Changing a minibinder against a pyridoxamine 5'-phosphate oxidase domain

The starting design is a 70-residue minibinder that lays two helices against a pyridoxamine 5'-phosphate oxidase N-terminal domain-containing protein from Sphaerotilaceae. All structures and effects on binding here are computational judgments from modelling the interface, and none is measured.

Target: MLLFARDFTMNNTPDGMKPALTPSRMDRRLVELLRARRTLALGTLDETGAPAVSMAPWALDPAGPDLIVLISALAAHTRQLMTHPRASALICADEEATDSVHALARATLQVEALHPEPGSDDARAALATYIARHPAGEMLASLPDFRVVRLRVQAARQIAGFGAARDVSAARLRELLRESDNSAT

Starting design: DDDGETDEDKEERIRKEKRFVAEFVSVYEQLRDMKKELRKRIKDSGDGDEELKELLKEVTELQEKLVEQF

Predicted starting complex, target first:
């Protein structure tokens, strides 16, 4: 064995094993993903208990954290969330963000649907958050078939890239999102 | 509305205005699509769903209001 060859291999050994992503980098990537993506894929159950998938624009309320959606009674997912409030949301980076789809950054969030009473302070606050992200939603909200729903995060599975997967609790996610807001102030 | 804005600030304001207009155009298109879906459901229901008919009327009125505003 050549001493020169050993020197080349030392860059990936005892103290120098360089992980693809550190926990603080994974934290930043998760916050960036949630702040950047404007749509989610929503997994619900239909009347027979079969899985259904749909898409919705969403806005973040970091206090829950909640994924706030403005959805129509014309869409099947609205009825499905009323009938079975436990659901799953996938937020995924653009395929153009990586050379390999297997490394595509994403988060799968287990959520529970909360339905603010129309006209309540809770509904107005959720709607204001949604409209701040999606101003055109104000016109849609004037229609009687639209309602705000808070998809309250229960837990998340983050994939930040190849080999970079972890579980994130709702409490930890709330903490990360609050820190991000405070650093902007 | 600040006449002392930098060129970069003016470009950012223009970009935001274009995004705002584009979002309202997308609402017009969504209302058109909603009308198509409602007409289909009303036809499929055999004319019995007064709630769908009322919603179609409201969607149509909102779309007309949007067109009048350009």
């Amino acid at each position: 064995m050549l001493l020169f060859a050993r020197d080349f291999t030392m860059n990936n050994t005892p103290d120098g094993m360089k992980p693809a992503l550190t926990p603080s980098r994974m934290d930043r990537r998760l916050v960036e993903l949630l702040r950047a993506r404007r749509t989610l894929a929503l997994g619900t159950l239909d009347e027979t208990g079969a899985p259904a998938v749909s898409m919705a624009p969403w806005a973040l309320d970091p206090a829950g954290p909640d994924l706030i959606v403005l959805i129509s009674a014309l869409a099947a997912h609205t009825r499905q969330l009323m009938t079975h409030p436990r659901a799953s949301a996938l937020i995924c980076a653009d395929e153009e963000a990586t050379d390999s789809v297997h490394a595509l950054a994403r988060a799968t969030l287990q959520v529970e649907a909360l339905h603010p009473e129309p006209g309540s302070d809770d509904a107005r606050a959720a709607l204001a958050t949604y409209i701040a992200r999606h101003p055109a939603g104000e016109m849609l909200a004037s229609l009687p078939d639209f309602r705000v729903v808070r998809l309250r995060v229960q837990a998340a599975r983050q994939i930040a890239g190849f080999g970079a997967a972890r579980d994130v609790s709702a409490a930890r996610l709330r903490e990360l999102l609050r820190e991000s807001d405070n650093s902007a102030t | 509305d600040d006449d002392g804005e930098t060129d970069e600030d003016k470009e950012e304001r223009i970009r935001k205005e274009k995004r705002f207009v584009a979002e309202f155009v997308s609402v017009y298109e969504q209302l058109r699509d909603m009308k198509k879906e409602l007409r289909k459901r009303i036809k499929d229901s055999g004319d019995g769903d007064e709630e769908l008919k009322e919603l179609l009327k409201e969607v149509t009125e909102l779309q007309e209001k949007l067109v009048e505003q350009f």

The binder's first helix rests Phe24, Val27, Gln30 and Met34 on a hydrophobic patch that includes target Ala136, Met139, Leu140 and Leu143. On either side, binder Glu23 forms a salt bridge with target Arg38, and binder Arg41 hydrogen-bonds to the backbone of target Leu74. The second helix, from Leu55 to Leu66, runs past target Asp145, Pro144, Leu143 and Met139. Each mutant is made from, and compared with, the running best.

What happens with tyrosine in place of Phe20, on the first helix? The modelled interface improves, and this mutant becomes the running best. Phenylalanine only grazes target Pro135, and tyrosine makes no lasting target contact in this model, so the contacts leave the gain unexplained.

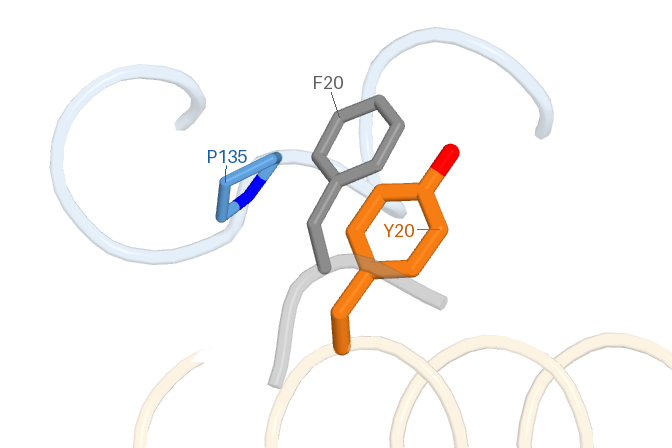
Tyrosine in place of Phe20 beside target Pro135, with the old side chain gray, the new one orange and target residues blue. Each close-up shows one of several predicted models, with close polar atoms joined by dashes; a bond that most other predictions lack is treated as absent in the text.

How about arginine in place of Lys40 and valine in place of Leu62? Predicted affinity rises, and both are carried forward. Neither side chain at 40 steadily touches the target, while valine keeps leucine's contacts with target Met139 and Leu143. Binder Leu31 gains target Leu140 as binder Met34 loses target Leu143. The smaller valine may let the helices settle differently, though neither change is tested alone.

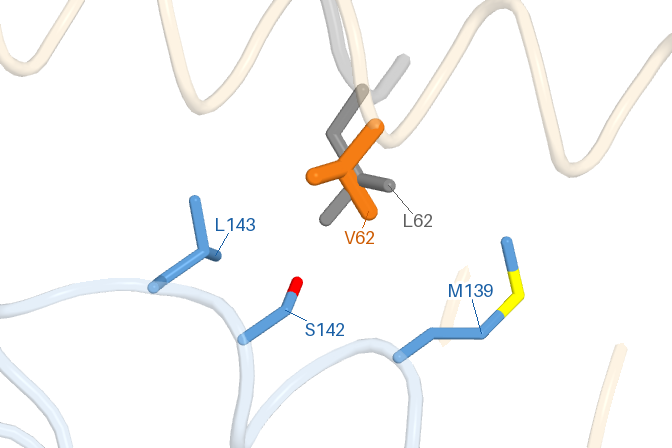
Valine in place of Leu62, with target Met139, Ser142 and Leu143.

What does isoleucine in place of Val27 do? The mutant is predicted to bind far worse. Valine sits against target Ala136 and Leu140, but isoleucine holds neither. The binder shifts, and its Tyr20 and Phe24 lose contacts too, suggesting little room for even one more carbon.

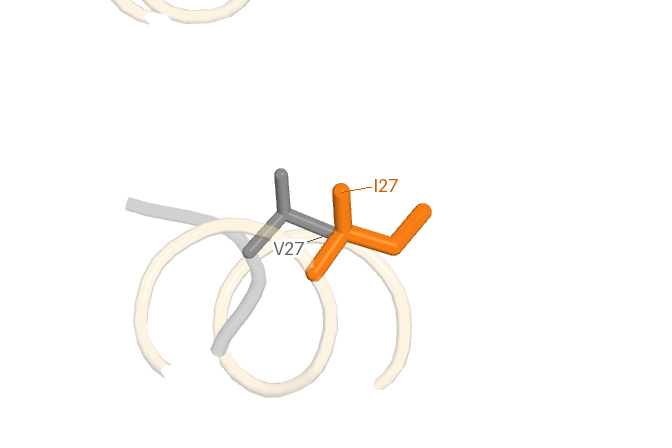
Isoleucine in place of Val27, with the earlier binder overlaid and no target residue near enough to draw.

And glutamine in place of Arg19, with phenylalanine in place of Leu66? The calculation strongly disfavors the pair. Arg19 lies against target Arg38 despite their like charges, and Leu66 touches target Met139. The mutant cannot be placed reliably, so there are no new contacts to say which change is responsible.

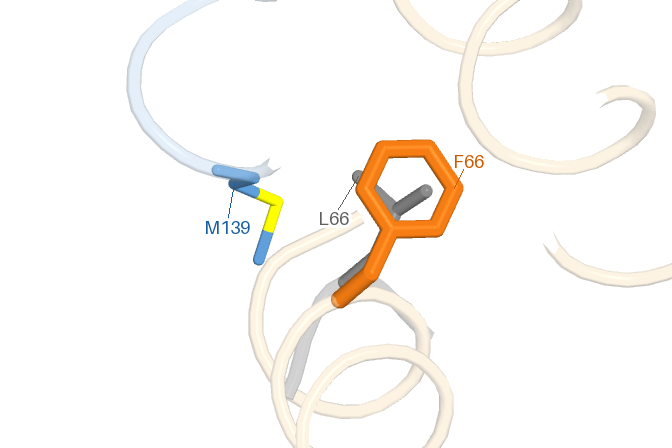
Phenylalanine in place of Leu66, with target Met139.

How does leucine in place of Phe24 fare? Predicted affinity is higher, making this the running best. Phenylalanine touches target Ala136 and Met139; leucine keeps only the alanine, which binder Tyr20 now reaches too. A smaller hydrophobic side chain may let this end of the helix sit more snugly.

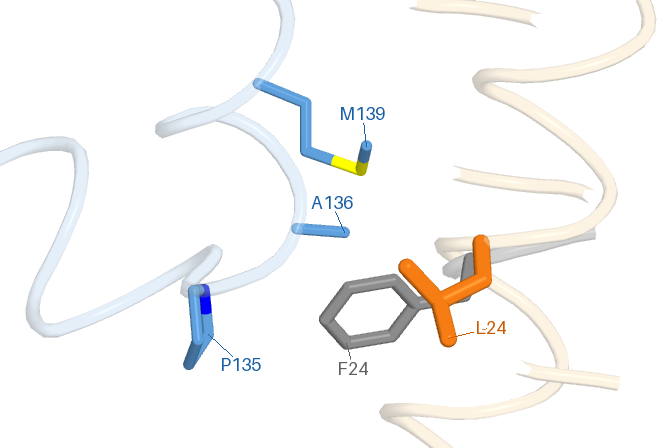
Leucine in place of Phe24, with target Pro135, Ala136 and Met139.

What about arginine in place of Glu23? The modelled interface deteriorates sharply. Glutamate pairs with target Arg38 and hydrogen-bonds to target His134. Arginine keeps no stable contact, and the binder docks differently, plausibly because repulsion has replaced attraction.

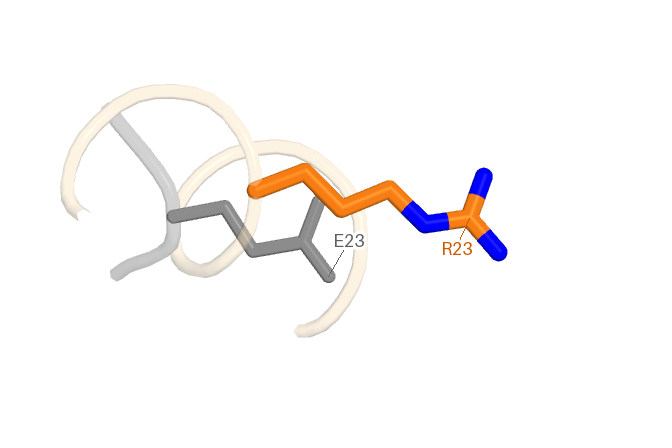
Arginine in place of Glu23, with the earlier binder overlaid and no target residue within drawing range.

What comes of tyrosine in place of Glu23 and methionine in place of Gln69? Predicted affinity falls steeply. The glutamate's bonds disappear, as does Gln69's faint contact with target Met139, and the binder takes another position with neither new residue engaged. The lost charge is a likely contributor, though the changes come together.

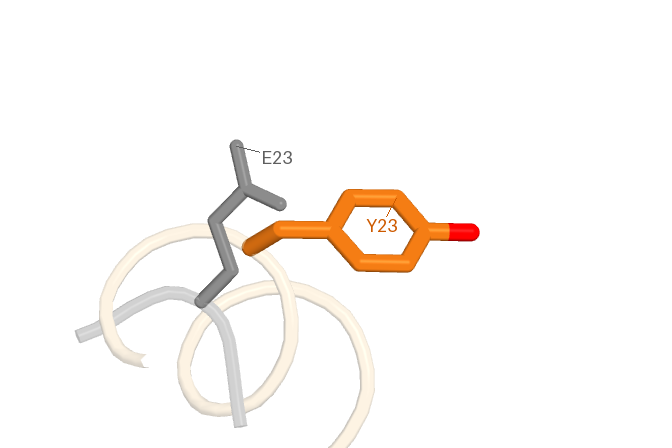
Tyrosine in place of Glu23, with the earlier binder overlaid and no nearby target residue to show.

On the second helix, what about tyrosine in place of Leu55 and methionine in place of Lys65? This pair is predicted to bind much worse. Leu55 rests on target Pro144 and Asp145, while Lys65 just brushes target Met139. The binder sits differently, and neither replacement holds a contact. The ring may fit poorly, but its effect is not isolated.

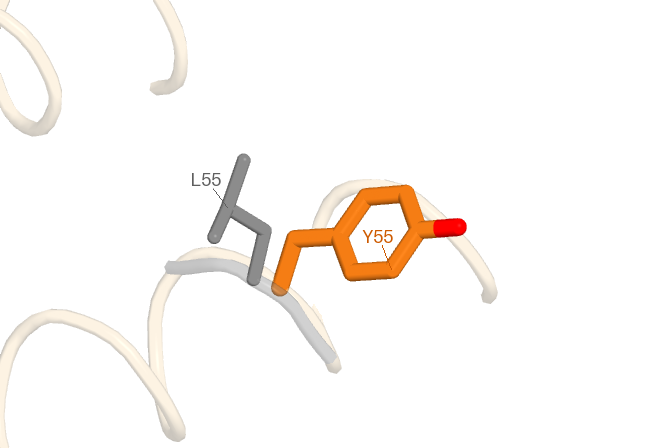
Tyrosine in place of Leu55, with the earlier binder overlaid and no target residue near enough to draw.

What does methionine in place of Glu58 bring? Predicted affinity is about the same, so the running best stays. Both side chains lean on target Pro144, suggesting that this contact needs no charge.

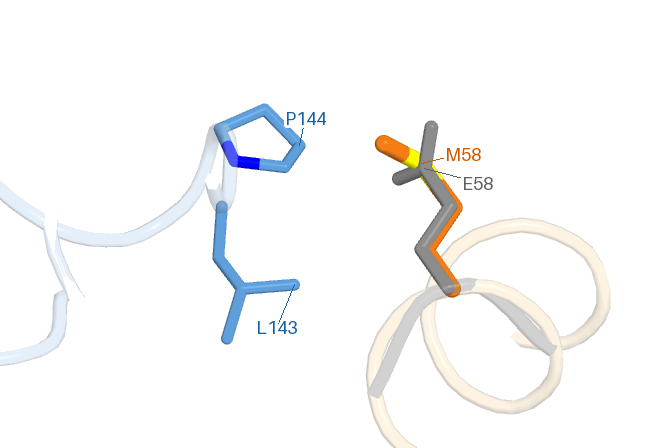
Methionine in place of Glu58, with target Leu143 and Pro144.

How do aspartate in place of Glu23 and phenylalanine in place of Gln30 fare? They are heavily disfavored by the calculation. Aspartate keeps the salt bridge to target Arg38 but loses the bond to target His134, perhaps because it is shorter. Phenylalanine presses on target Leu140 and Phe146, which glutamine only skims. Either lost reach or added bulk could be responsible.

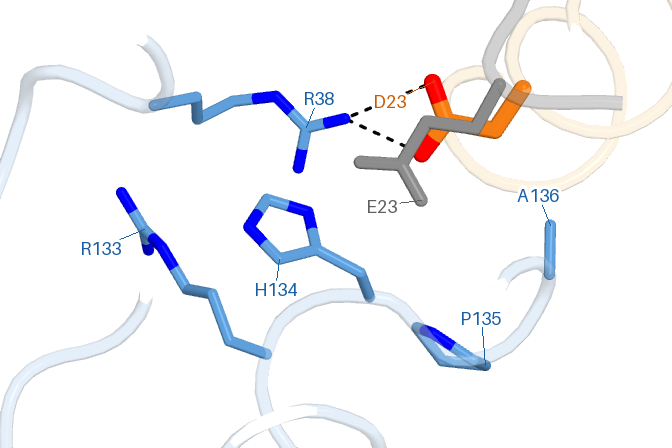
Aspartate in place of Glu23, with target Arg38, Arg133, His134, Pro135 and Ala136.

And asparagine in place of Val62? Predicted affinity is far lower. Valine's contacts with target Met139 and Leu143 give way to a hydrogen bond with target Ser142, and binder Glu23 loses its bond to target His134. One polar bond seems a poor trade for covering two hydrophobic side chains.

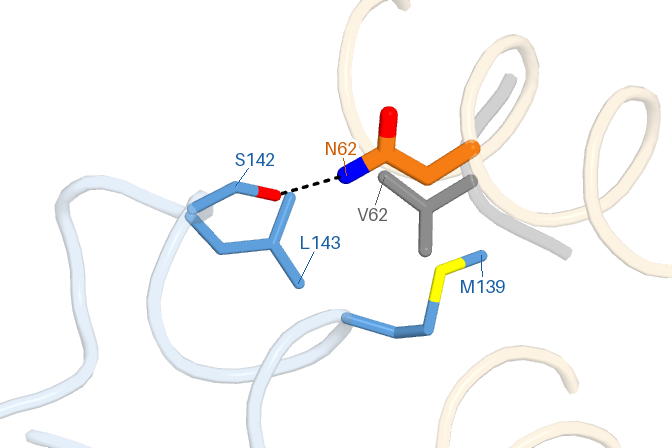
Asparagine in place of Val62, with target Met139, Ser142 and Leu143.

What happens with histidine in place of Arg41, on the first helix? The modelled interface deteriorates greatly. Arginine both lies along target Leu74 and bonds to its backbone. Histidine does neither, probably for lack of reach, and binder Met34 also loses touch with that leucine.

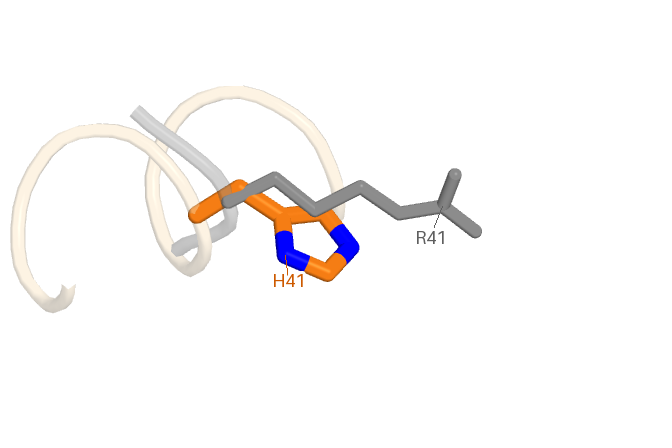
Histidine in place of Arg41, with the earlier binder overlaid and no target residue close enough to show.

What about tyrosine in place of Val27? The mutant is predicted to bind far worse. Tyrosine keeps valine's contacts with target Ala136 and Leu140, adds target Gly137 and hydrogen-bonds to target Tyr130. However, binder Arg41 loses its backbone bond, so making room for the ring may disturb the helix further along.

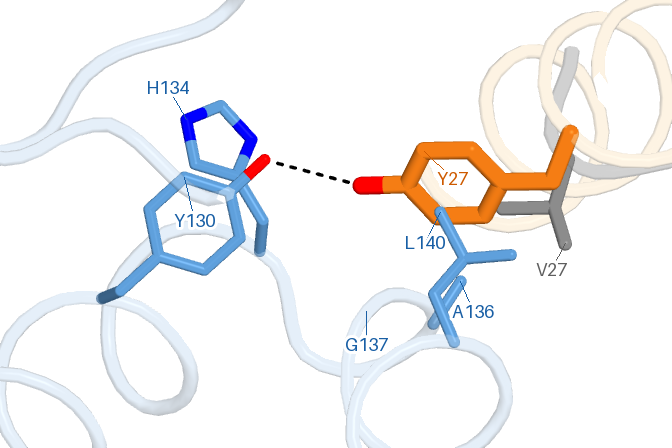
Tyrosine in place of Val27, with target Tyr130, His134, Ala136, Gly137 and Leu140.

How about phenylalanine in place of Tyr20 and glutamine in place of Arg41? Predicted affinity falls. Either ring at 20 rests on target Pro135 and Ala136, but glutamine scarcely reaches target Leu74 and lacks arginine's backbone bond. Both changes may contribute, since tyrosine was favored over phenylalanine earlier.

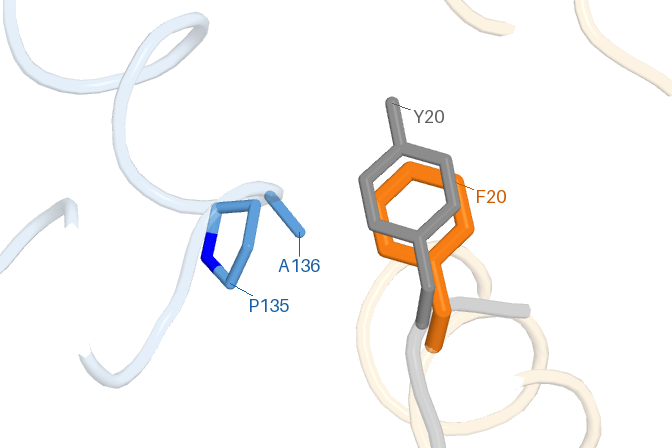
Phenylalanine in place of Tyr20, with target Pro135 and Ala136.

What follows from tryptophan in place of Leu55 and arginine in place of Gln69? The calculation strongly disfavors this mutant. Tryptophan trades target Pro144 for Leu74 and adds a hydrogen bond to target Asp145, while the new arginine only grazes target Glu138 and Met139. Binder Arg41 loses its bond to target Leu74, possibly because the large ring intrudes.

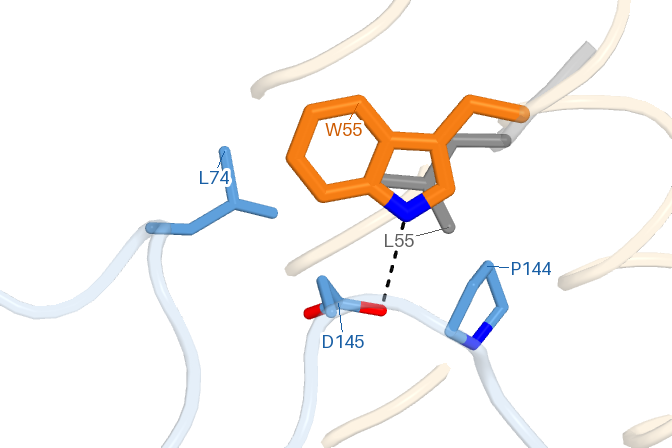
Tryptophan in place of Leu55, with target Leu74, Pro144 and Asp145.

And glutamine in place of Glu58, with isoleucine in place of Leu66? The modelled interface improves, and the pair joins the running best. The contacts with target Pro144 and Met139, respectively, persist, and binder Leu24 now also meets target Met139. Closer packing around that methionine may help, though neither change can be credited alone.

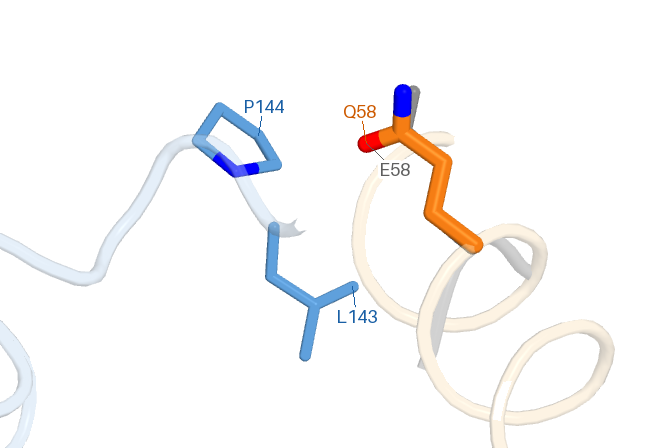
Glutamine in place of Glu58, with target Leu143 and Pro144.

What do histidine in place of Glu23 and phenylalanine in place of Leu55 do? Predicted affinity drops a long way. Histidine forfeits glutamate's bonds and only brushes target His134 and Ala136. Phenylalanine adds target Leu74 and Leu143 to leucine's contacts, but the binder shifts and its Arg41 loses the backbone bond. The extra packing apparently cannot make up for the lost polar anchors.

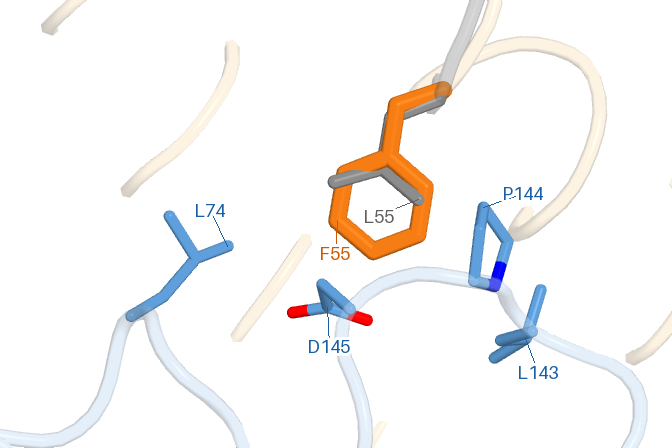
Phenylalanine in place of Leu55, with target Leu74, Leu143, Pro144 and Asp145.

How do tryptophan in place of Tyr20 and glutamate in place of Val27 fare? The mutant is predicted to bind worse. Both keep their predecessors' contacts, and glutamate adds a bond to the backbone of target Gly137. But binder Leu24 loses target Met139, and binder Arg41 loses its backbone bond. A longer, charged residue may suit this hydrophobic spot poorly, though tryptophan could share the cost.

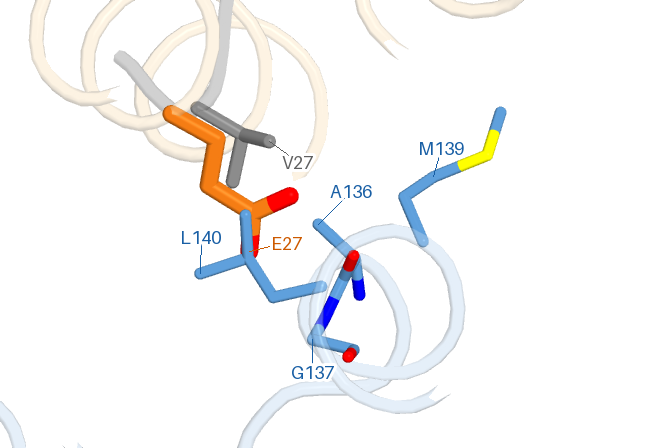
Glutamate in place of Val27, with target Ala136, Gly137, Met139 and Leu140.

The best design overall carries Tyr20, Leu24, Arg40, Gln58, Val62 and Ile66. It is predicted to bind far better than the start, and its interface is modelled with confidence.

Final design: DDDGETDEDKEERIRKEKRYVAELVSVYEQLRDMKKELRRRIKDSGDGDEELKELLKQVTEVQEKIVEQF

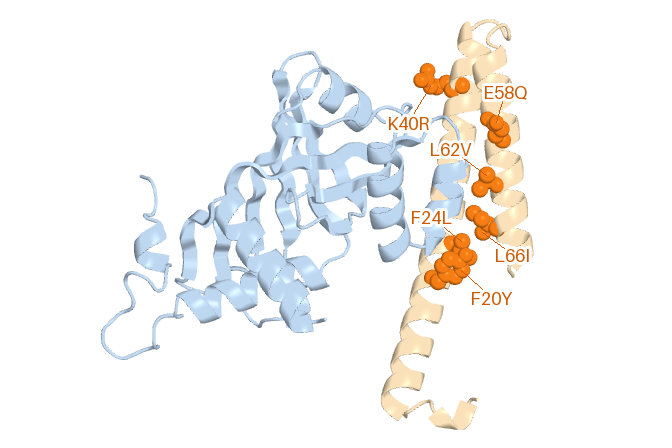
The whole final complex, with the target pale blue, the binder pale orange and side chains that differ from the start as orange spheres.

The predictions favor a compact hydrophobic face between two polar anchors. One anchor is binder Glu23, with the charge and length to engage target Arg38 and His134. The other is binder Arg41, reaching the backbone of target Leu74. Between them, binder Leu24, Val27, Leu31, Val62 and Ile66 cover target Ala136, Met139, Leu140 and Leu143, while binder Leu55 rests on target Pro144 and Asp145. Tyrosine is favored at binder position 20, and position 58 tolerates uncharged side chains.

The calculations argue against replacing either anchor, enlarging Val27 or putting polar asparagine at 62. Every mutant with an aromatic ring at 55 is also disfavored, though each carries a second change. Throughout, the predictions favor modest side chains that keep both anchors in place over new contacts that cost one of them.